The target was the toxin YoeB from the Parcubacteria group.

Target sequence: MLIIYPSKKFEKSYKQLPKQIKIKAKQKDLIFRENPFDSRLKTHKLKGELKECYAYSVDYSYRVLFHFINRKTVLYLDIGTHRIYQ

Starting nanobody, numbered sequentially along the chain: QVQLVESGGGLVRTGGSLRLSCAASGSSFHVLDMKWYRQAPGLQREWIATITVIGEVTYASSVEGRFTGSRENEETVYLYLNNLEPEDTAVYYCEVYVLRGGRTYWGQGTQVTVSS

Backbone model:
């Protein structure tokens, strides 16, 4: 089971989410903690300026941006629509 | 832009203590590990401590047991300097690794002077 550290940016972005997205995000977070590469998450590595980061899908529009600190520990960087990559 | 500011340096007597701080500021960035270095006159910059984003600290053997690093939050770390000796006289620098772009930034340094 992964240990998750939410950044201040993630926490701020999470508070601003629609309620229904918060519910979905909590469900996906549970799946992620068990297996970050579960197919339901569509986890993928990013490129360019974010090449040390990954993202997984909360739903069609919303993503979680994250970084592996080590094998068991993950930093959640942001949550939101595609603007989080900017 | 990431700006780093070290503070807390000064003049102290042998055996004294100081607390250094390093604060990162800027928009839209995530800082990961923050490190402390020092540079005495005529010498090369020396790594002292690494403080990870989750607050784990490792030290150079030269300062282990006397210096303590800590992390207040994502942007701010401290270095507690105890039992200072004249040989600890140096400019102390903070270095940060910024996740976006994978860039390293340095502060201007803070002078620590230990008198006998």
């Amino acid at each position: 089971m992964l240990i998750i550290y939410p950044s201040k940016k993630f926490e701020k972005s999470y508070k601003q989410l629609p309620k229904q997205i918060k519910i979905k995000a909590k469900q996906k977070d549970l799946i992620f903690r068990e297996n970050p590469f579960d197919s339901r998450l569509k986890t993928h590595k990013l490129k360019g300026e974010l090449k040390e980061c990954y993202a997984y899908s909360v739903d069609y529009s919303y993503r979680v941006l994250f970084h592996f600190i080590n094998r068991k520990t993950v930093l959640y960087l942001d949550i939101g629509t595609h603007r989080i990559y900017q | 832009q990431v700006q780093l500011v070290e503070s807390g340096g000064g003049l102290v007597r042998t055996g004294g203590s100081l607390r250094l701080s390093c604060a990162a500021s800027g928009s839209s960035f995530h800082v990961l590990d923050m490190k402390w270095y020092r540079q005495a006159p005529g010498l090369q910059r020396e790594w002292i401590a690494t403080i990870t984003v989750i607050g784990e600290v490792t030290y150079a053997s030269s300062v282990e047991g006397r210096f303590t690093g800590s992390r207040e939050n994502e942007e701010t770390v401290y270095l507690y300097l105890n039992n200072l000796e004249p040989e600890d006289t140096a400019v102390y620098y903070c270095e940060v690794y910024v996740l976006r772009g994978g860039r390293t930034y340095w502060g201007q340094g803070t002078q620590v002077t230990v008198s006998s």

All structures and binding effects here were computed, and would need confirming by experiment.

The first design, S28N+L32Y, was predicted to boost binding and became the baseline. In CDR1, L32 had packed against target H67. Tyrosine kept that contact, added a hydrogen bond to the histidine and reached target L75, as suits an aromatic ring with a polar tip. Position 28 had no steady contact before or after, so tyrosine was the likelier contributor, though it was not tested alone.

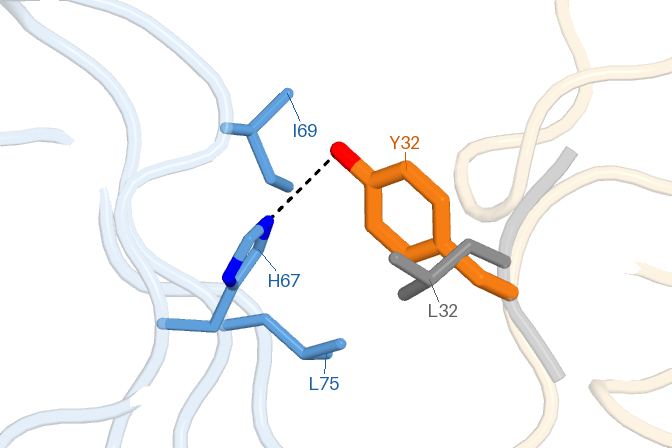
L32Y beside target H67, I69 and L75, with the old side chain gray, the new one orange and target residues blue. Dashes in these pictures mark polar contacts in a single prediction; a bond that most other predictions lack is treated as absent in the text.

With Y32R+V53N, predicted binding was much weaker. The design could not be placed reliably on the target. It gave up both the tyrosine and a CDR2 valine that had originally packed against target I69, so polar side chains probably suited this largely hydrophobic patch poorly.

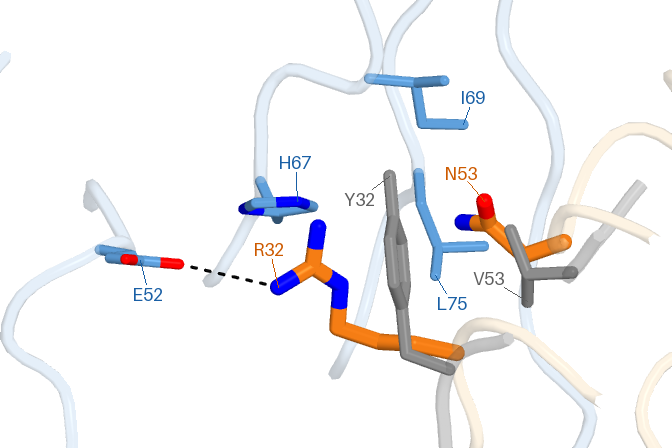
Y32R+V53N with target E52, H67, I69 and L75.

R100H+R103N, in CDR3, was far inferior by the score. The binder's R100 had packed against target L50 and hydrogen-bonded to the backbone of target Q86, while R103 only grazed target E49. No trustworthy complex emerged, but removing positive charge near an acidic loop was a plausible cause.

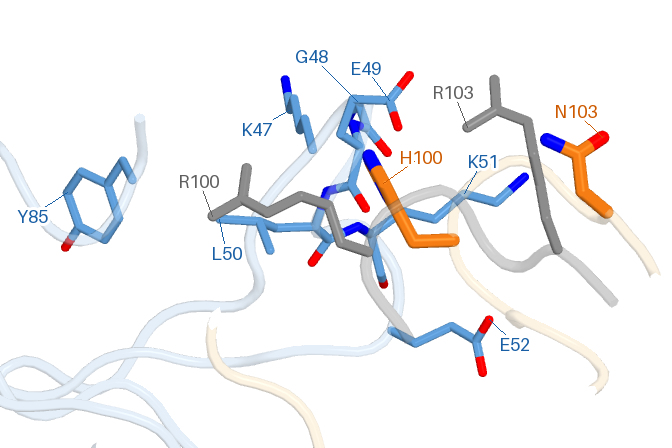
R100H+R103N laid onto the earlier design's pose, with target K47 through E52 and Y85.

F29A gave stronger predicted binding and was carried forward. Neither side chain at this CDR1 position touched the target steadily. Elsewhere, the binder's H30 gained packing against target L65, L99 against target C53, and framework E74 a hydrogen bond to the backbone of target K9, while framework E75 lost its salt bridge to target K8. Removing the bulky ring may have let the loop settle differently.

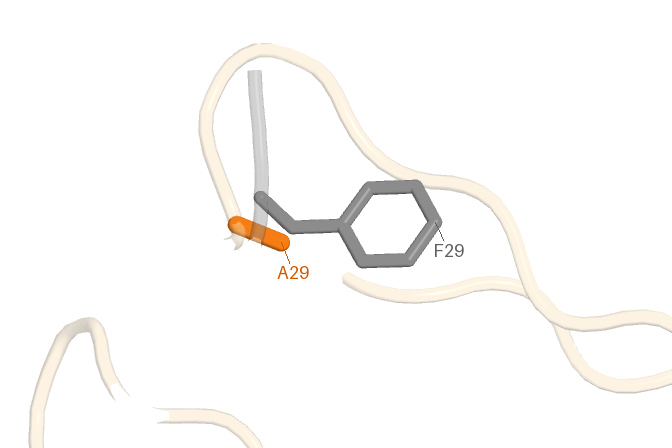
F29A, with no target residue near enough to be drawn.

V31I+Y97R was superior by the score and joined the baseline. In CDR3, Y97 had packed against target E52 and hydrogen-bonded to it; arginine formed a salt bridge instead, a natural match for a carboxylate. Position 31 in CDR1 stayed out of steady contact. The binder's E75 regained its bridge to target K8, although N28 and E74 lost hydrogen bonds to the target backbone and R100 stopped packing against target L50. The new charge pair may have explained the gain, but the substitutions were not separated.

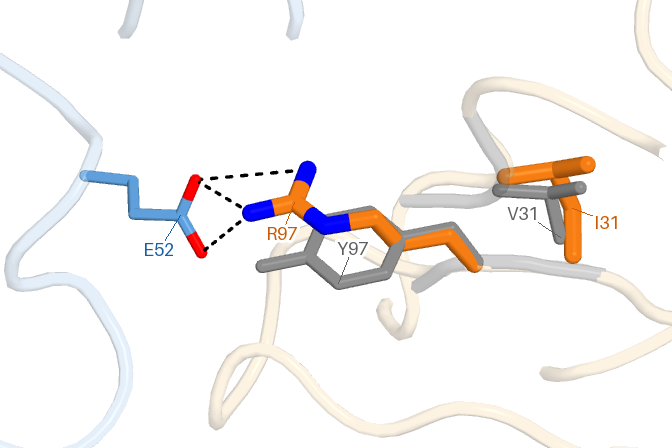
V31I+Y97R with target E52.

On its own, Y32R was predicted to diminish binding sharply. Arginine made a salt bridge with target E52, but abandoned the tyrosine's hydrogen bond to target H67 and its packing against H67 and L75. The bridge apparently could not compensate, perhaps because the binder's R97 already paired with that glutamate.

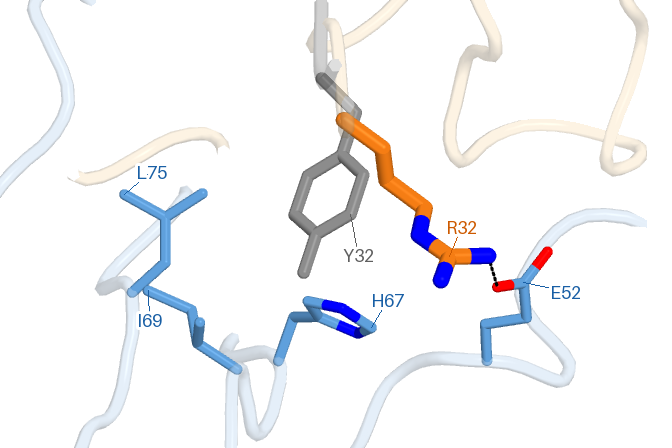
Y32R with target E52, H67, I69 and L75.

Predicted binding was far weaker for L99K+G102N. The CDR3 leucine had nestled among target E52, C53, H67 and L77, while the binder's G102 only brushed E52. The binding mode became uncertain. A charge in the leucine's partly hydrophobic seat would probably have been costly, though losing the flexible glycine could also have mattered.

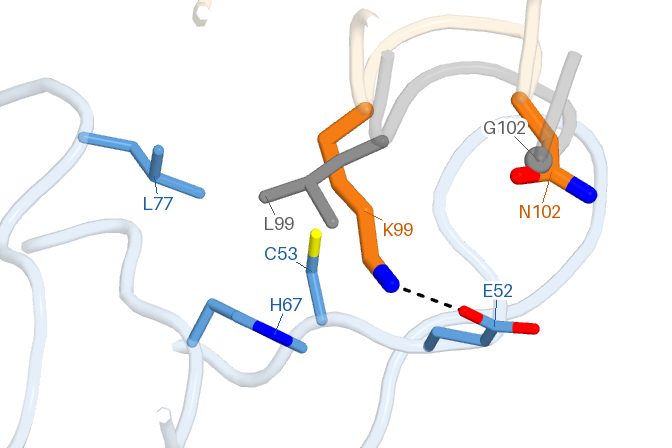
L99K+G102N with target E52, C53, H67 and L77.

N28V+R100L was markedly inferior by the score. By now the binder's N28 hydrogen-bonded to target K9, and valine made no lasting contact in its place. Leucine at 100 packed against target E49 and L50 but lost the bond to the Q86 backbone. Neither nonpolar side chain could replace a hydrogen bond, which may have outweighed the extra packing.

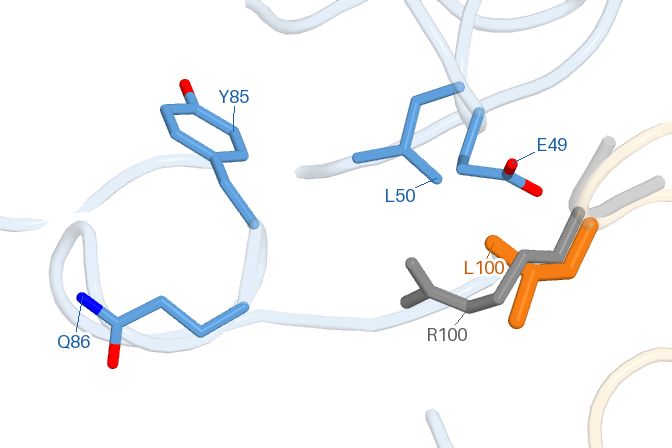
R100L with target E49, L50, Y85 and Q86.

L99I+R100K was predicted to diminish binding greatly, conservative though both substitutions were. Lysine kept the bond to the target's Q86 backbone and added packing against L50. Isoleucine held target H67 and L77 but lost E52 and C53, and the binder's Y32 came away from target L75. Branching nearer the backbone may have spoiled the fit at 99; keeping the charge and hydrogen bond at 100 was not enough to preserve the result.

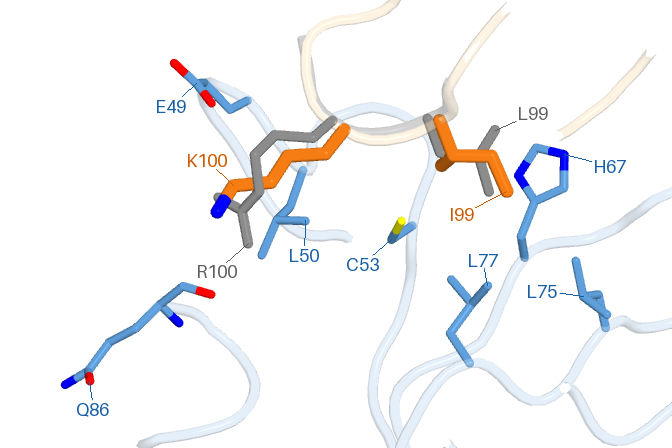
L99I+R100K with target E49, L50, C53, H67, L75, L77 and Q86.

For I54H+R100Y, predicted binding was much weaker. These substitutions removed the CDR2 isoleucine that packed against target Y5 and the arginine that reached target Q86. With no dependable model of the complex, the loss could not be assigned to either.

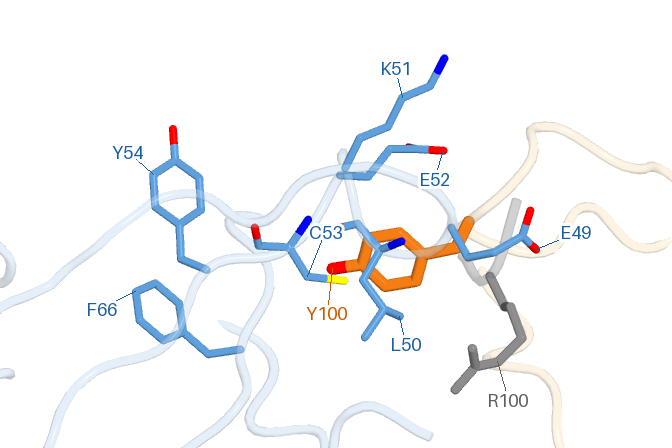
R100Y laid onto the earlier design's pose, with target E49 through Y54 and F66.

V53F+R100G ranked far inferior by the score. The binder's V53 had been lying against target I69 and L75, where phenylalanine might have been too bulky, and glycine at 100 had no side chain to offer target Q86. Both ideas remained conjecture, since the design found no convincing placement.

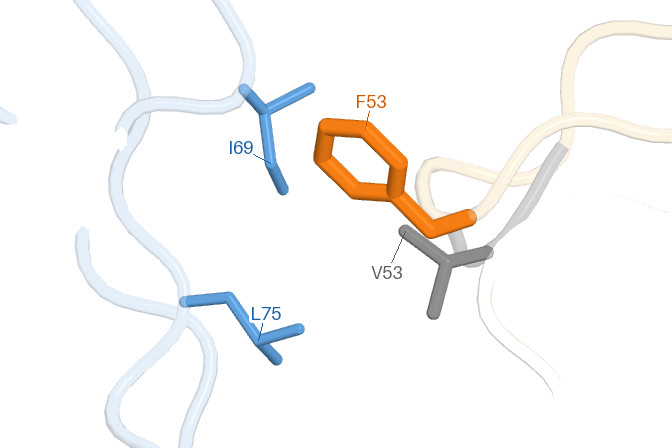
V53F laid onto the earlier design's pose, with target I69 and L75.

R100D alone was predicted to diminish binding, though less severely than the paired substitutions at this position. The short aspartate lost the bond to the target's Q86 backbone and only skimmed target E49 and L50, while the binder's L99 lost contact with target E52. Shorter reach and a negative charge near glutamates probably both counted against it.

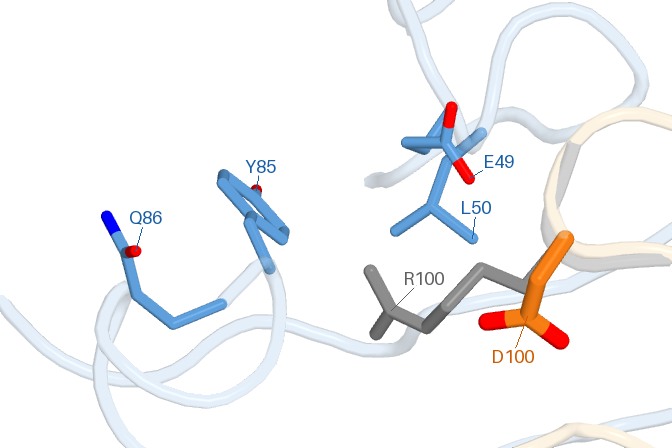
R100D with target E49, L50, Y85 and Q86.

G101N+G102D made predicted binding far weaker. The binder's G101 had formed a backbone-to-backbone hydrogen bond with target E49, and G102 lay at the edge of target E52. The resulting complex was too uncertain to interpret, but side chains might have distorted this glycine turn in CDR3, and aspartate would have brought like charges together.

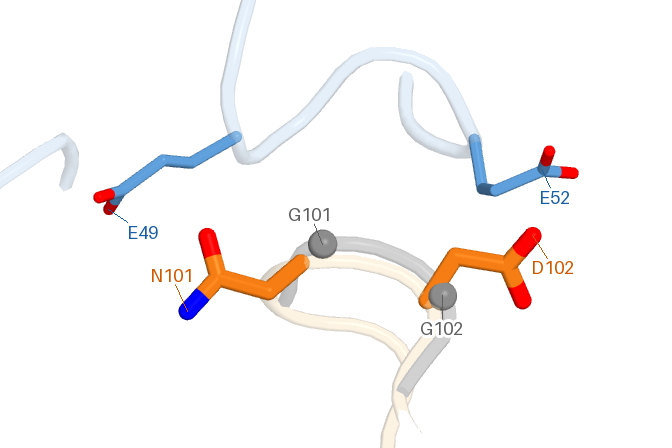
G101N+G102D with target E49 and E52.

I54Y+R100P was predicted to diminish binding substantially. A larger ring replaced the isoleucine against target Y5, and proline removed the side chain that bonded to target Q86 while constraining the CDR3 backbone. Either could have been disruptive, and no reliable structure was obtained to distinguish them.

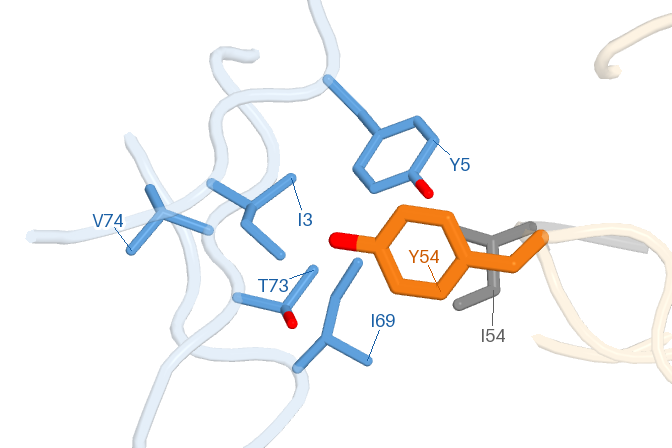
I54Y laid onto the earlier design's pose, with target I3, Y5, I69, T73 and V74.

By the score, L99I+R100Y was greatly inferior. Isoleucine again kept only target H67 and L77. The new tyrosine packed against target L50, C53 and L65 but made no bond to Q86. Meanwhile the binder's H30 lost target L65, and Y32 lost both its hydrogen bond to target H67 and its packing against L75. The added CDR3 contacts seemed to come at the expense of CDR1.

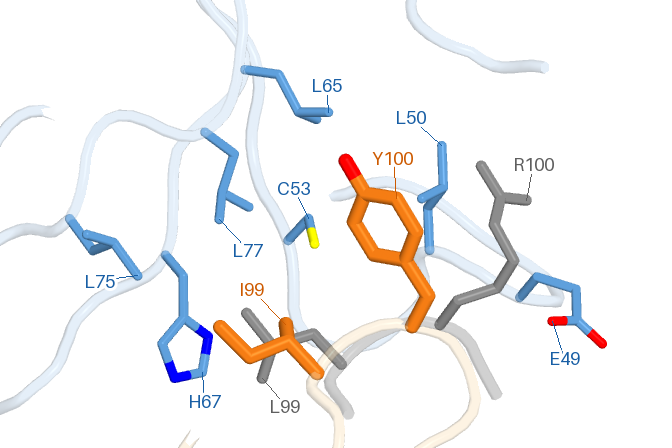
L99I+R100Y with target E49, L50, C53, L65, H67, L75 and L77.

With H30D+I54S, predicted binding was very much weaker. The CDR1 histidine had packed against target L65 and L77, whereas aspartate hardly reached L77. Serine at 54 still touched target Y5. A small charged group facing leucines was the more apparent mismatch, although serine also offered less hydrophobic surface.

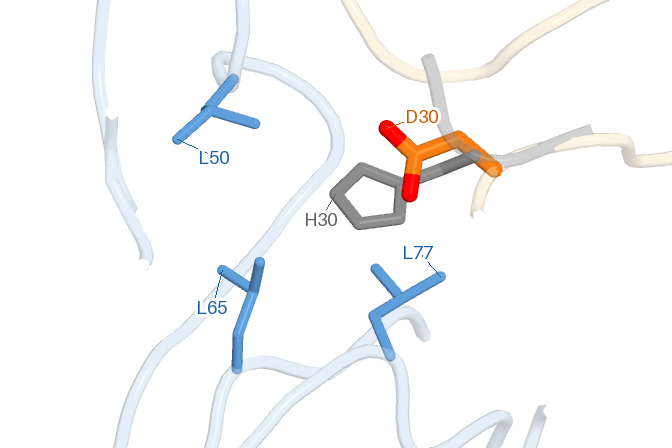
H30D with target L50, L65 and L77.

The best design overall was S28N+F29A+V31I+L32Y+Y97R. Its predicted binding was far stronger than that of the starting nanobody, and its interface was modelled with confidence.

Final sequence: QVQLVESGGGLVRTGGSLRLSCAASGSNAHIYDMKWYRQAPGLQREWIATITVIGEVTYASSVEGRFTGSRENEETVYLYLNNLEPEDTAVYYCEVRVLRGGRTYWGQGTQVTVSS

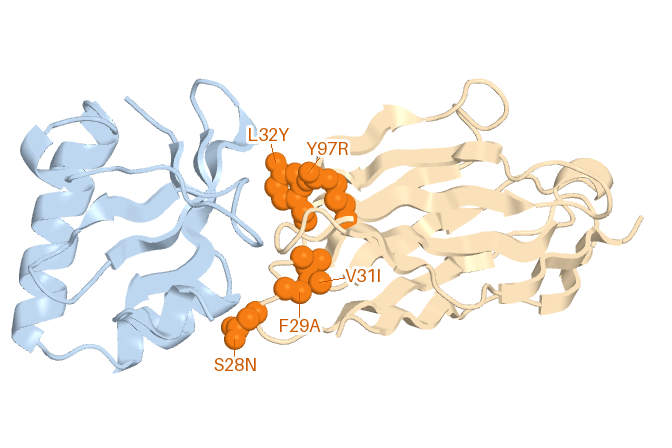
The final complex, with the target pale blue, the binder pale orange and side chains that differ from the start as orange spheres.

Taken together, the predictions favored close packing on the target's strands, surrounded by matched polar contacts. On the strands, that meant a binder tyrosine at 32 for target H67 and L75, leucine at 99 for C53, H67 and L77, histidine at 30 for L65 and L77, and aliphatic residues at 53 and 54 for I69, L75 and Y5. Alanine was preferred to phenylalanine at 29, apparently indirectly.

The target's acidic loop was best met by binder arginines at 97 and 103, pairing with E52 and E49, and by glycines at 101 and 102. Arginine at 100 reached the backbone of target Q86, and no design that replaced it improved. At the target's basic helix, the binder's E74 and E75 engaged K8, and N28 engaged K9. The predictions argued against trading the packing residues for charged ones, bringing acids to the acidic loop, or assuming that a similar side chain would fit equally well. Only Y32R and R100D were unfavorable in isolation, however, so the other cautions rested on paired substitutions.